The target is an IPExxxVDY family protein from Chitinophagaceae.

Target sequence: MKLKLDVAEMAEEFFEDAHLMGIVAPIRDYQFCWHLNQHLRFRFRVNVDLEIQMTKKNRHYYFPIYEYQEPQLYRAHYLYRNQHDGEYLLPEFRHLDYIWLTKGENIQEGLITEIAQTIRSFNGVQLVVEMTNEKIRNKEHLIF

Starting nanobody, numbered sequentially along the chain: EVQLVESGGGLVQAGGSLRLSCVASGIDGQLAAMAWYRQPPGNERDWVATIYGSATYYADSVKGRFTVSRDNAKNTLYLQMNSLEPEDTATYYCWDYGRYIWGQGTLVTVSS

Here is the predicted structure of the unmutated complex.
């Protein structure tokens, strides 16, 4: 008998101090991260130890995560690519190209609004939405 | 069941204006993000504009000429199209990002 309750408890703990945004932008991930770093003065870098791996019907799917830990703060930002090889990290949000997770302390509306406004200014960005975790059916796919 | 119905298309001379409407029925909550797309004859659907709350987004080809807006009391999405060009000729569709629902489309023809 498998204990599915452990996954639900992990999700509640993981997302307790977190904020999620979704982004529609047909921009390659390395170009998007370059714009983020330039305009937000962030230092997103791929973290190969955080890569999300999924297996479906003996096929492997890999979803890299770009990470930026804010200096002197207990707060970090994670950028997920929502698609790999025709499969989705969050299948219920197939229209999203990227998922942005902010995790840690002092996640205020002003911070999130400023980040969203900056992303909206990039050429090619078609949508930036705030996501509530209550409507995300597969949010355990974001856990690392 | 949610349905989107576009209207307001027609034939217009270059330089003219049209206002498209997209009425949403069967809505059981707030409209999240909504968009206009267009499909020129023989081509793929192209993104035109998006609205989410007070935020608006536009494709470069329509920026300054088109304005997307929404009336939440009427569950209606609008596209005001000014300074129309023959290249704007297309079937225009509204799209609900959250529900993955297209309307049936409304044809806009811009003659030179």
């Amino acid at each position: 008998m498998k204990l599915k309750l452990d996954v639900a408890e992990m999700a509640e703990e993981f997302f307790e101090d977190a904020h999620l945004m979704g982004i529609v932008a047909p921009i390659r991930d390395y170009q998007f991260c370059w714009h983020l770093n330039q305009h937000l003065r962030f230092r997103f870098r791929v973290n190969v130890d955080l890569e999300i791996q999924m297996t479906k019907k003996n096929r492997h799917y890999y979803f890299p995560i770009y990470e930026y830990q804010e200096p002197q703060l207990y707060r970090a930002h994670y950028l997920y690519r929502n698609q790999h090889d025709g499969e989705y990290l969050l299948p219920e949000f197939r229209h999203l190209d990227y998922i942005w997770l902010t995790k840690g302390e002092n996640i205020q509306e002003g911070l999130i609004t400023e980040i969203a406004q900056t992303i909206r200014s990039f050429n090619g960005v078609q949508l930036v939405v705030e996501m509530t975790n209550e409507k995300i059916r597969n949010k355990e796919h974001l856990i690392f | 069941e949610v349905q989107l119905v576009e209207s307001g298309g027609g034939l217009v001379q270059a330089g003219g204006s049209l206002r498209l409407s997209c009425v949403a029925s069967g809505i059981d909550g707030q409209l999240a993000a909504m968009a206009w797309y267009r499909q020129p004859p023989g081509n793929e659907r192209d993104w035109v504009a998006t609205i989410y709350g007070s935020a608006t987004y536009y494709a470069d080809s329509v920026k300054g000429r088109f304005t997307v807006s929404r009336d939440n009391a009427k569950n209606t999405l609008y596209l005001q199209m000014n300074s129309l060009e023959p290249e704007d000729t297309a079937t225009y569709y509204c799209w609900d990002y959250g529900r993955y629902i297209w309307g049936q489309g409304t044809l806009v023809t811009v003659s030179s």

All structures and outcomes here are computed rather than measured, with each effect resting on how a predicted interface is rated.

## Trial 1: four tyrosines

Tyr52Phe + Tyr57Trp + Tyr97Arg + Tyr100Arg ranks lower than the starting design, which remains the current lead. In that design, the binder's CDR2 tyrosines 52 and 57 cover the target strand around Leu127, while CDR3 tyrosines 97 and 100 meet the target loop at His95. With all four replaced, the binder cannot be placed reliably, and no single edit can be blamed.

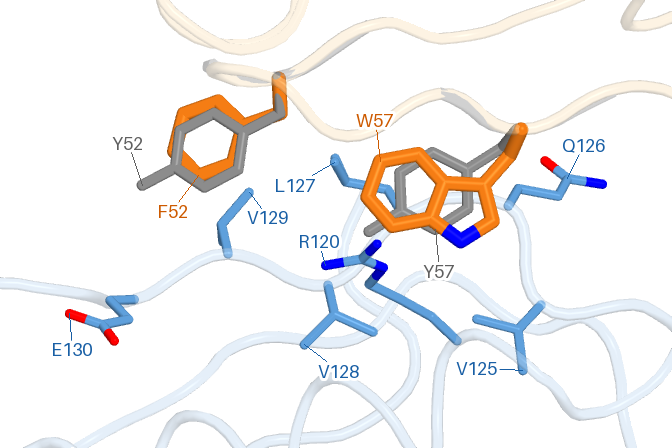
Tyr57Trp and Tyr52Phe on the earlier pose near target Arg120 and Val125 to Glu130, with old side chains gray, new ones orange and target residues blue. Throughout, dashed lines are the polar contacts of just the one model drawn; the text follows the consensus of the predictions, so the two can differ.

## Trial 2: CDR2 and CDR3

Tyr52Arg + Ala55Leu + Tyr97Thr + Tyr100Trp is predicted to bind worse. Its placement is uncertain, but arginine plausibly suits the nonpolar target Leu127, Val128 and Val129 poorly, and threonine has less reach than Tyr97 toward target His95.

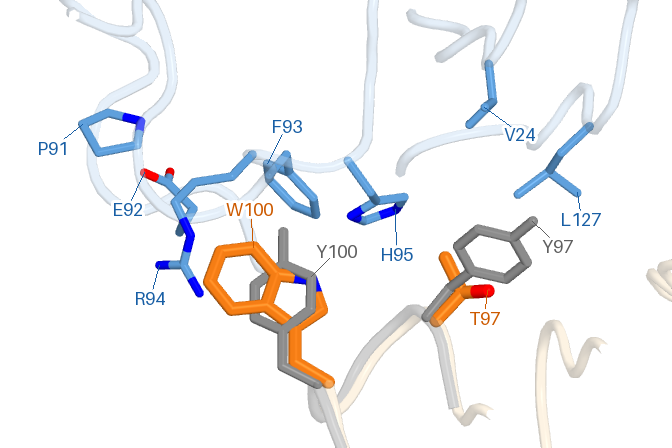
Tyr100Trp and Tyr97Thr on the earlier pose, near target Arg94, His95 and Leu127.

## Trial 3: position 98

Gly98Glu gives a predicted gain and becomes the current lead. The CDR3 glycine has no stable contact, whereas glutamate forms a salt bridge with target Lys135. The likely benefit is an added charge pair that costs none of the aromatic side chains.

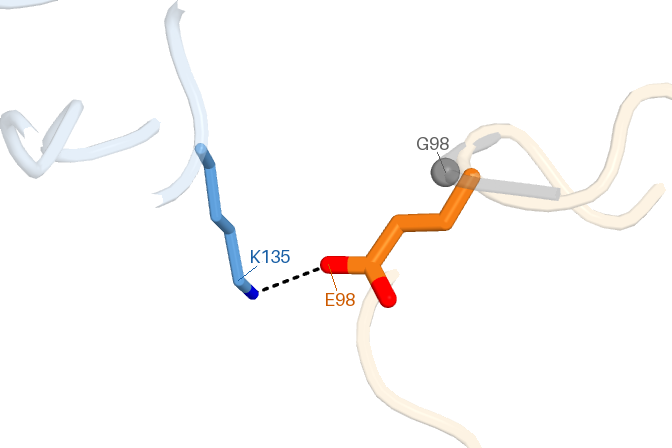
Gly98Glu with target Lys135.

## Trial 4: position 52

With Tyr52Val, the modelled interface deteriorates sharply. The binder's tyrosine lies across target Leu127, Val128 and Val129, and this edit alone leaves the pose unresolved. Valine is hydrophobic but short and branched, so reach and a flat ring probably matter here.

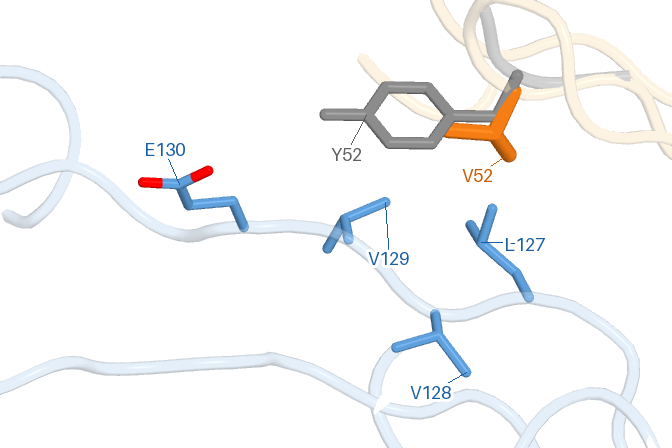
Tyr52Val on the earlier pose, beside target Leu127 to Glu130.

## Trial 5: positions 52, 97 and 100

Tyr52Ala + Tyr97Arg + Tyr100His ranks far lower, with no dependable pose. Alanine strips the ring from binder position 52, which may be enough to explain it. The other edits replace tyrosines that rest against target His95, one of them, Tyr100, also hydrogen bonding to it.

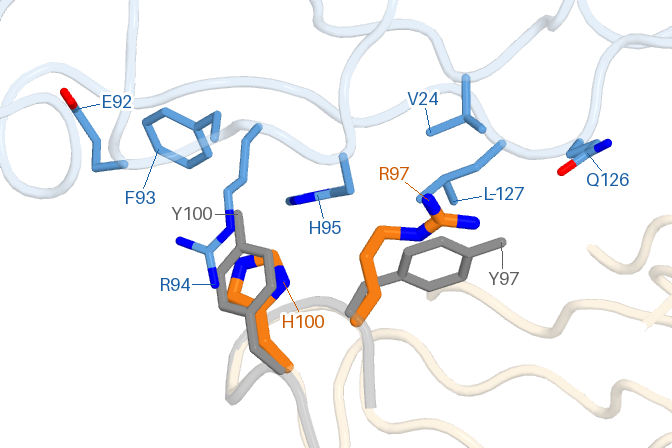
Tyr100His and Tyr97Arg on the earlier pose, near target Arg94, His95 and Leu127.

## Trial 6: CDR2 and position 97

Thr50Tyr + Tyr52Trp + Ala55Asp + Tyr97Asn brings a large predicted loss. In the current lead, the binder's small Thr50 hydrogen bonds to the backbone of target Gln126 and sits against Leu127. Larger rings at both 50 and 52 may crowd that strand, though the model offers no trustworthy arrangement to check.

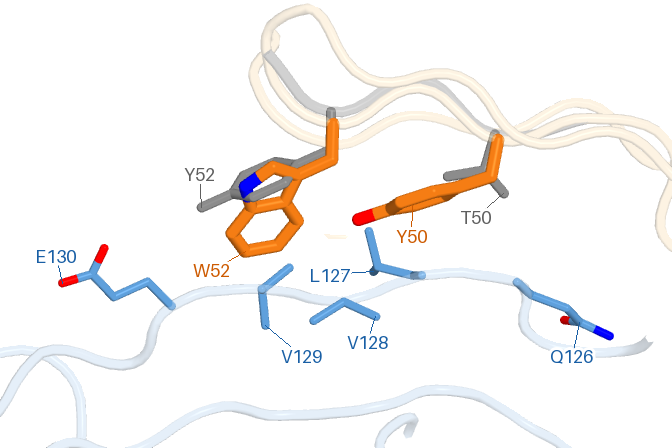
Tyr52Trp and Thr50Tyr on the earlier pose, along target Gln126 to Glu130.

## Trial 7: positions 50, 52, 57 and 97

Thr50Val + Tyr52Gln + Tyr57Asp + Tyr97Phe is predicted to bind much worse, and its docking is unsettled. Valine lacks the hydroxyl of the binder's Thr50, and glutamine lacks the ring of Tyr52. Aspartate replaces Tyr57, which hydrogen bonds to target Arg120 and the Val128 backbone. Any of these could contribute.

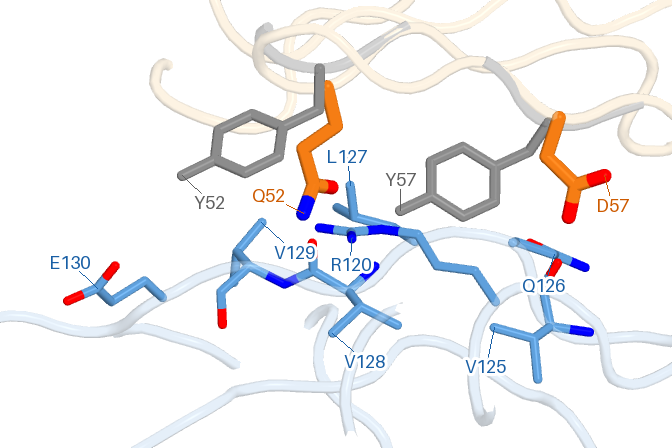
Tyr57Asp and Tyr52Gln on the earlier pose, near target Arg120, Leu127 and Val128.

## Trial 8: positions 50, 52, 57 and 100

Thr50Pro + Tyr52Arg + Tyr57Arg + Tyr100Val falls far below the current lead in rank. No credible pose emerges. Proline may distort the binder's strand at 50, and the new arginines bring positive charge toward a largely nonpolar patch flanked by target Arg120.

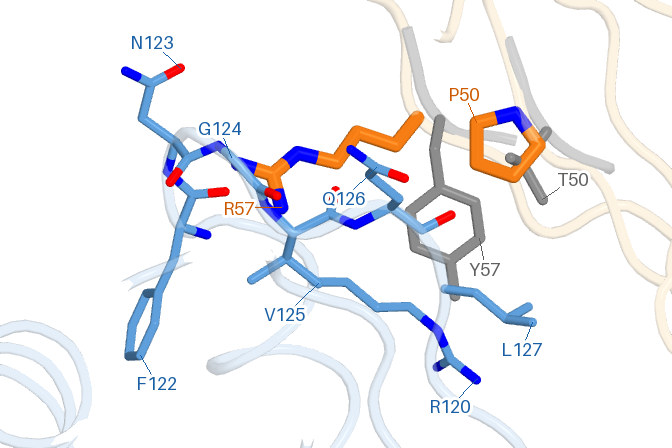
Tyr57Arg and Thr50Pro on the earlier pose, near target Arg120 and Phe122 to Leu127.

## Trial 9: three tyrosines

For Tyr52Ser + Tyr57Asp + Tyr97Ser, the predicted loss is again large. All three binder tyrosines touch target Leu127, and short polar side chains would leave it poorly covered. That may be why the model cannot settle on a complex.

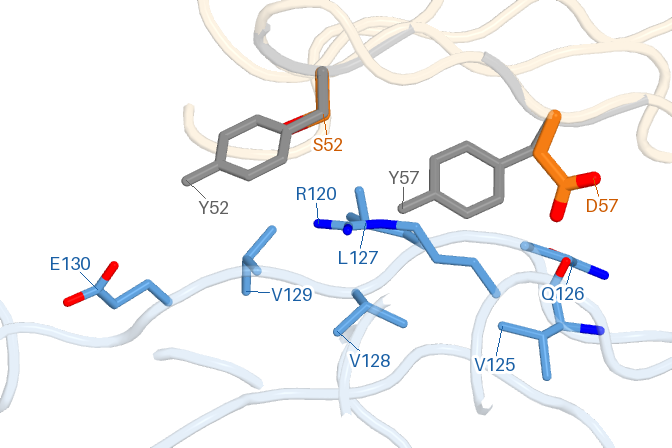
Tyr57Asp and Tyr52Ser on the earlier pose, near target Arg120 and Val125 to Glu130.

## Trial 10: exchanging rings

Tyr52Phe + Tyr57Trp + Tyr100His ranks much lower. Every replacement is aromatic, yet the pose becomes unreliable, so ring character alone is not enough. The bulk of tryptophan at binder position 57, between target Arg120 and the Leu127 strand, is one possible cause.

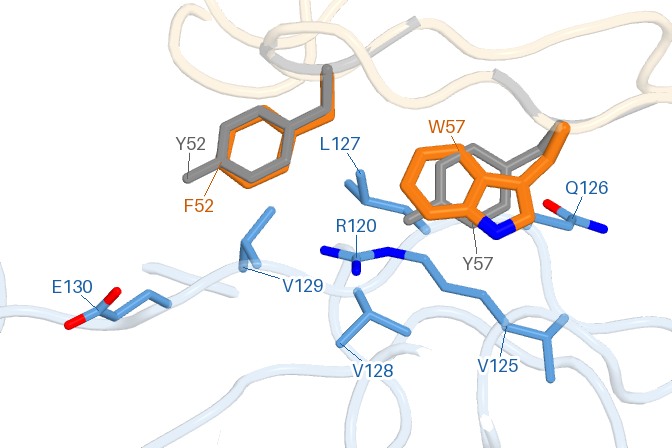
Tyr57Trp and Tyr52Phe on the earlier pose, near target Arg120, Leu127 and Val129.

## Trial 11: CDR1 and CDR2

With Ala32Asn + Ser54Glu + Ala55Tyr + Tyr57Asn, the modelled interface improves, and this becomes the current lead. The binder's Asn57 hydrogen bonds to the backbone of target Arg120 and Val125, where tyrosine reached the Arg120 side chain and Val128 backbone. A compact amide suits exposed backbone because it can both donate and accept hydrogen bonds. Binder Tyr55 offers target Arg120 a broader face than alanine does, while Asn32 and Glu54 make no lasting contact.

Elsewhere, binder Tyr37 gains a hydrogen bond to target Gln126, Thr50 rests against that same residue, and Tyr97 reaches target Val24. The binder's Glu98 salt bridge and Tyr100 hydrogen bonds disappear. The gain belongs to the four edits as a set.

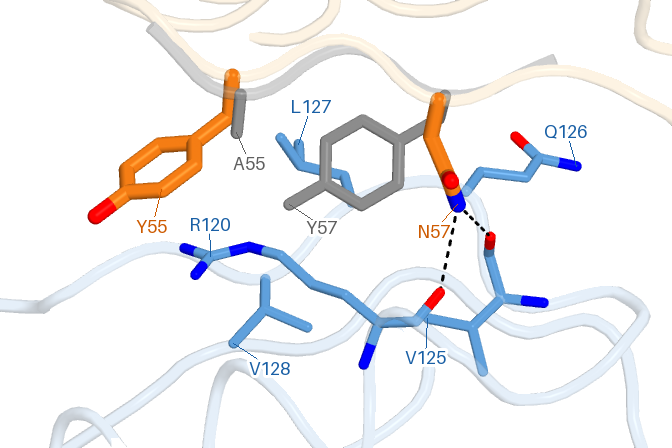
Tyr57Asn and Ala55Tyr with target Arg120 and Val125 to Val128.

## Trial 12: position 100

Tyr100Lys is predicted to bind worse. The tyrosine lies against target Arg94 and His95, while lysine only grazes target Gln126, and the binder shifts. Its Tyr55, Tyr97 and Glu98 pick up target Val129, Gln126 and His95 respectively, but Ala33 leaves target Leu127 and Thr50 loses its hold on Gln126. Here the new contacts apparently do not repay the lost ones.

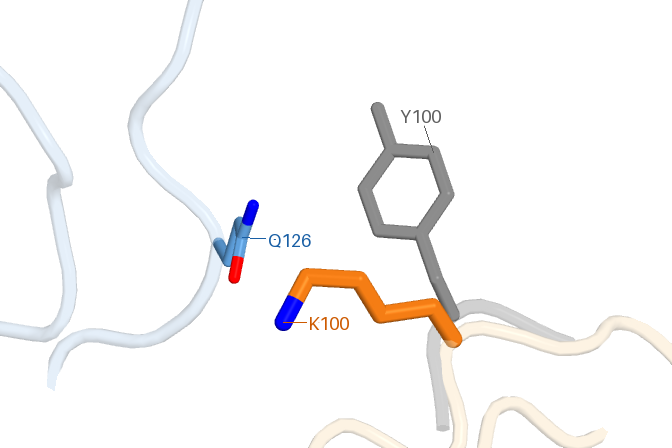
Tyr100Lys near target Gln126, with the old binder laid onto the new pose.

## Trial 13: positions 52, 55, 98 and 100

Tyr52His + Tyr55Ile + Glu98Gly + Tyr100His ranks lower. The binder's His52 still meets target Leu127 and Val129, Ile55 meets Arg120, and His100 meets Arg94 and His95. Position 98 brushes target His95 either way. With the same partners throughout, the contacts do not explain the loss.

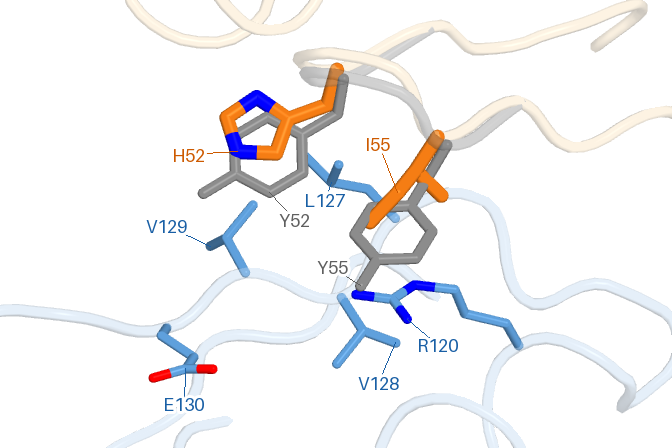
Tyr52His and Tyr55Ile with target Arg120 and Leu127 to Glu130.

## Trial 14: positions 31, 56 and 100

Leu31Asp + Thr56Trp + Tyr100Lys yields a large predicted gain and becomes the current lead. In the binder's CDR1, Asp31 makes no stable contact, like the leucine before it. Trp56 lightly touches target Arg120 and Leu127, where threonine had no steady partner, and Lys100 gives up target Arg94 and His95 for a glancing contact with Tyr88.

The pose shifts. Binder Ala33 moves from target Leu127 to His95, Tyr52 also gains His95, Tyr55 reaches target Val129, and Thr50 lets go of target Gln126. Since Tyr100Lys alone ranks lower, the gain depends on one or both of the other edits. Their own contacts explain little, so they may act by favoring the new seating.

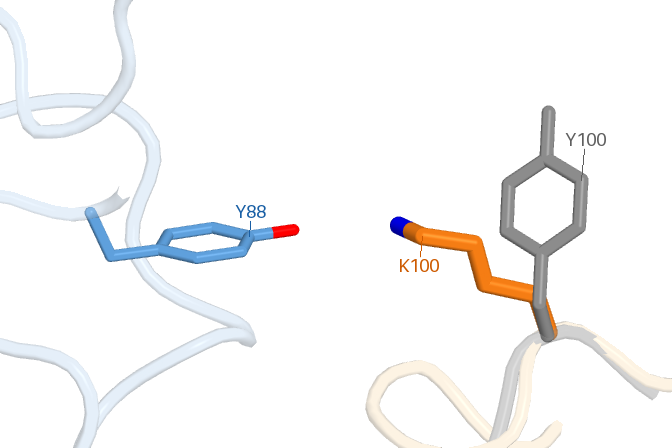
Tyr100Lys near target Tyr88, with the old binder laid onto the new pose.

## Trial 15: the ring at 52

Tyr52Phe leaves the ranking essentially unchanged, and the current lead keeps tyrosine. Phenylalanine covers the same target His95, Leu127 and Val129, although binder Asn57 no longer rests against target Arg120. In this pose the hydroxyl seems dispensable, consistent with the ring doing the work.

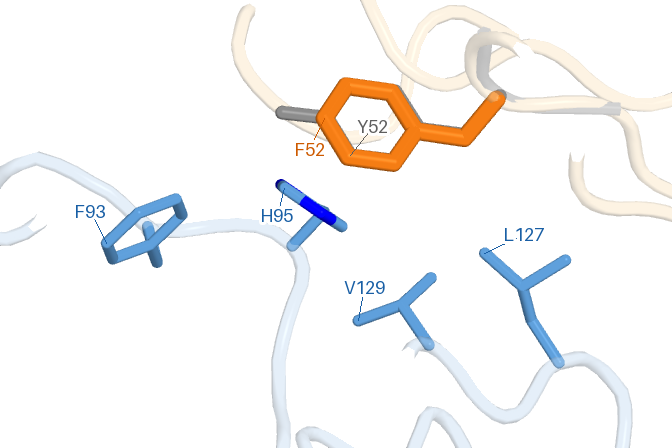
Tyr52Phe with target Phe93, His95, Leu127 and Val129.

## Trial 16: positions 33, 50, 52 and 100

Under Ala33Val + Thr50Asn + Tyr52Glu + Lys100Ser, the modelled interface deteriorates badly. The binder has no well-defined position. Glutamate at 52 would trade a ring for a charge against target Leu127 and Val129, and valine at 33 might crowd target His95, but the effects cannot be separated.

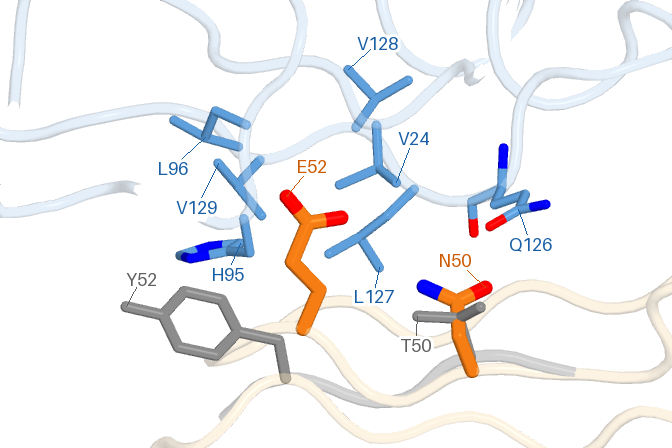
Tyr52Glu and Thr50Asn on the earlier pose, near target His95, Leu127 and Val129.

## Trial 17: position 57

Asn57Trp is predicted to bind far worse. The binder's asparagine hydrogen bonds to the backbone of target Arg120 and Val125 and nestles against Arg120 and Gln126. Tryptophan cannot reproduce that amide geometry and is probably too bulky, leaving no convincing pose. Tyrosine fits here in earlier designs, so the result does not rule out every ring.

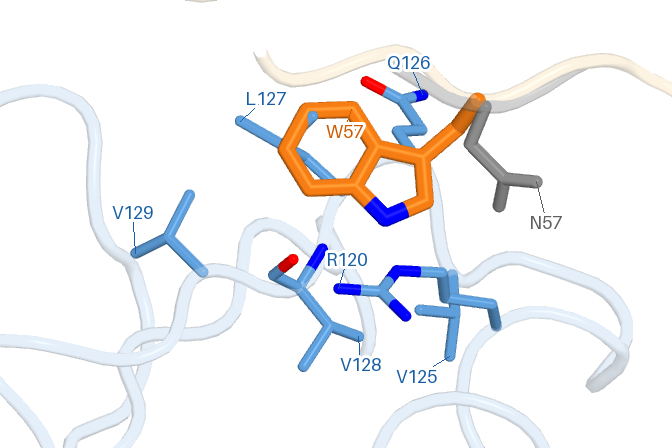
Asn57Trp on the earlier pose, near target Arg120, Val125 and Gln126.

## What the target asks of a binder

The best design comes from trial 14. It carries Leu31Asp + Ala32Asn + Ser54Glu + Ala55Tyr + Thr56Trp + Tyr57Asn + Gly98Glu + Tyr100Lys, ranks far above the start and has a confidently predicted interface.

Final sequence: EVQLVESGGGLVQAGGSLRLSCVASGIDGQDNAMAWYRQPPGNERDWVATIYGEYWNYADSVKGRFTVSRDNAKNTLYLQMNSLEPEDTATYYCWDYERKIWGQGTLVTVSS

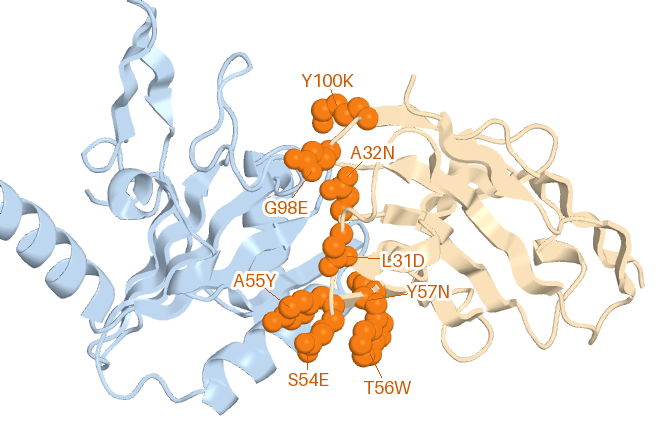
The final complex, with the target pale blue, the binder pale orange and side chains that differ from the start as orange spheres.

The predictions favor a binder that covers the target strand from Gln126 to Glu130, together with His95 and Arg120. The clearest preference is for tyrosine or phenylalanine at binder position 52, over target His95, Leu127 and Val129. At 57, the favored design has a compact amide bonding to the backbone of target Arg120 and Val125. Its Tyr55 lies against target Val129 and Glu130 and bonds to the Glu130 backbone.

The binder's Tyr37, Trp47 and Tyr97 gather around target Gln126, with both tyrosines hydrogen bonding to it and Tyr97 also covering target Val24 and His95. Small Ala33 and Thr50 sit against target His95 and Leu127. None of these five is tested alone, so keeping them is a cautious inference.

The predictions argue against valine at binder position 52, tryptophan at 57, and replacing several interface tyrosines at once. Lysine at 100 is favored only in the company of Asp31 and Trp56, so those three are best kept together.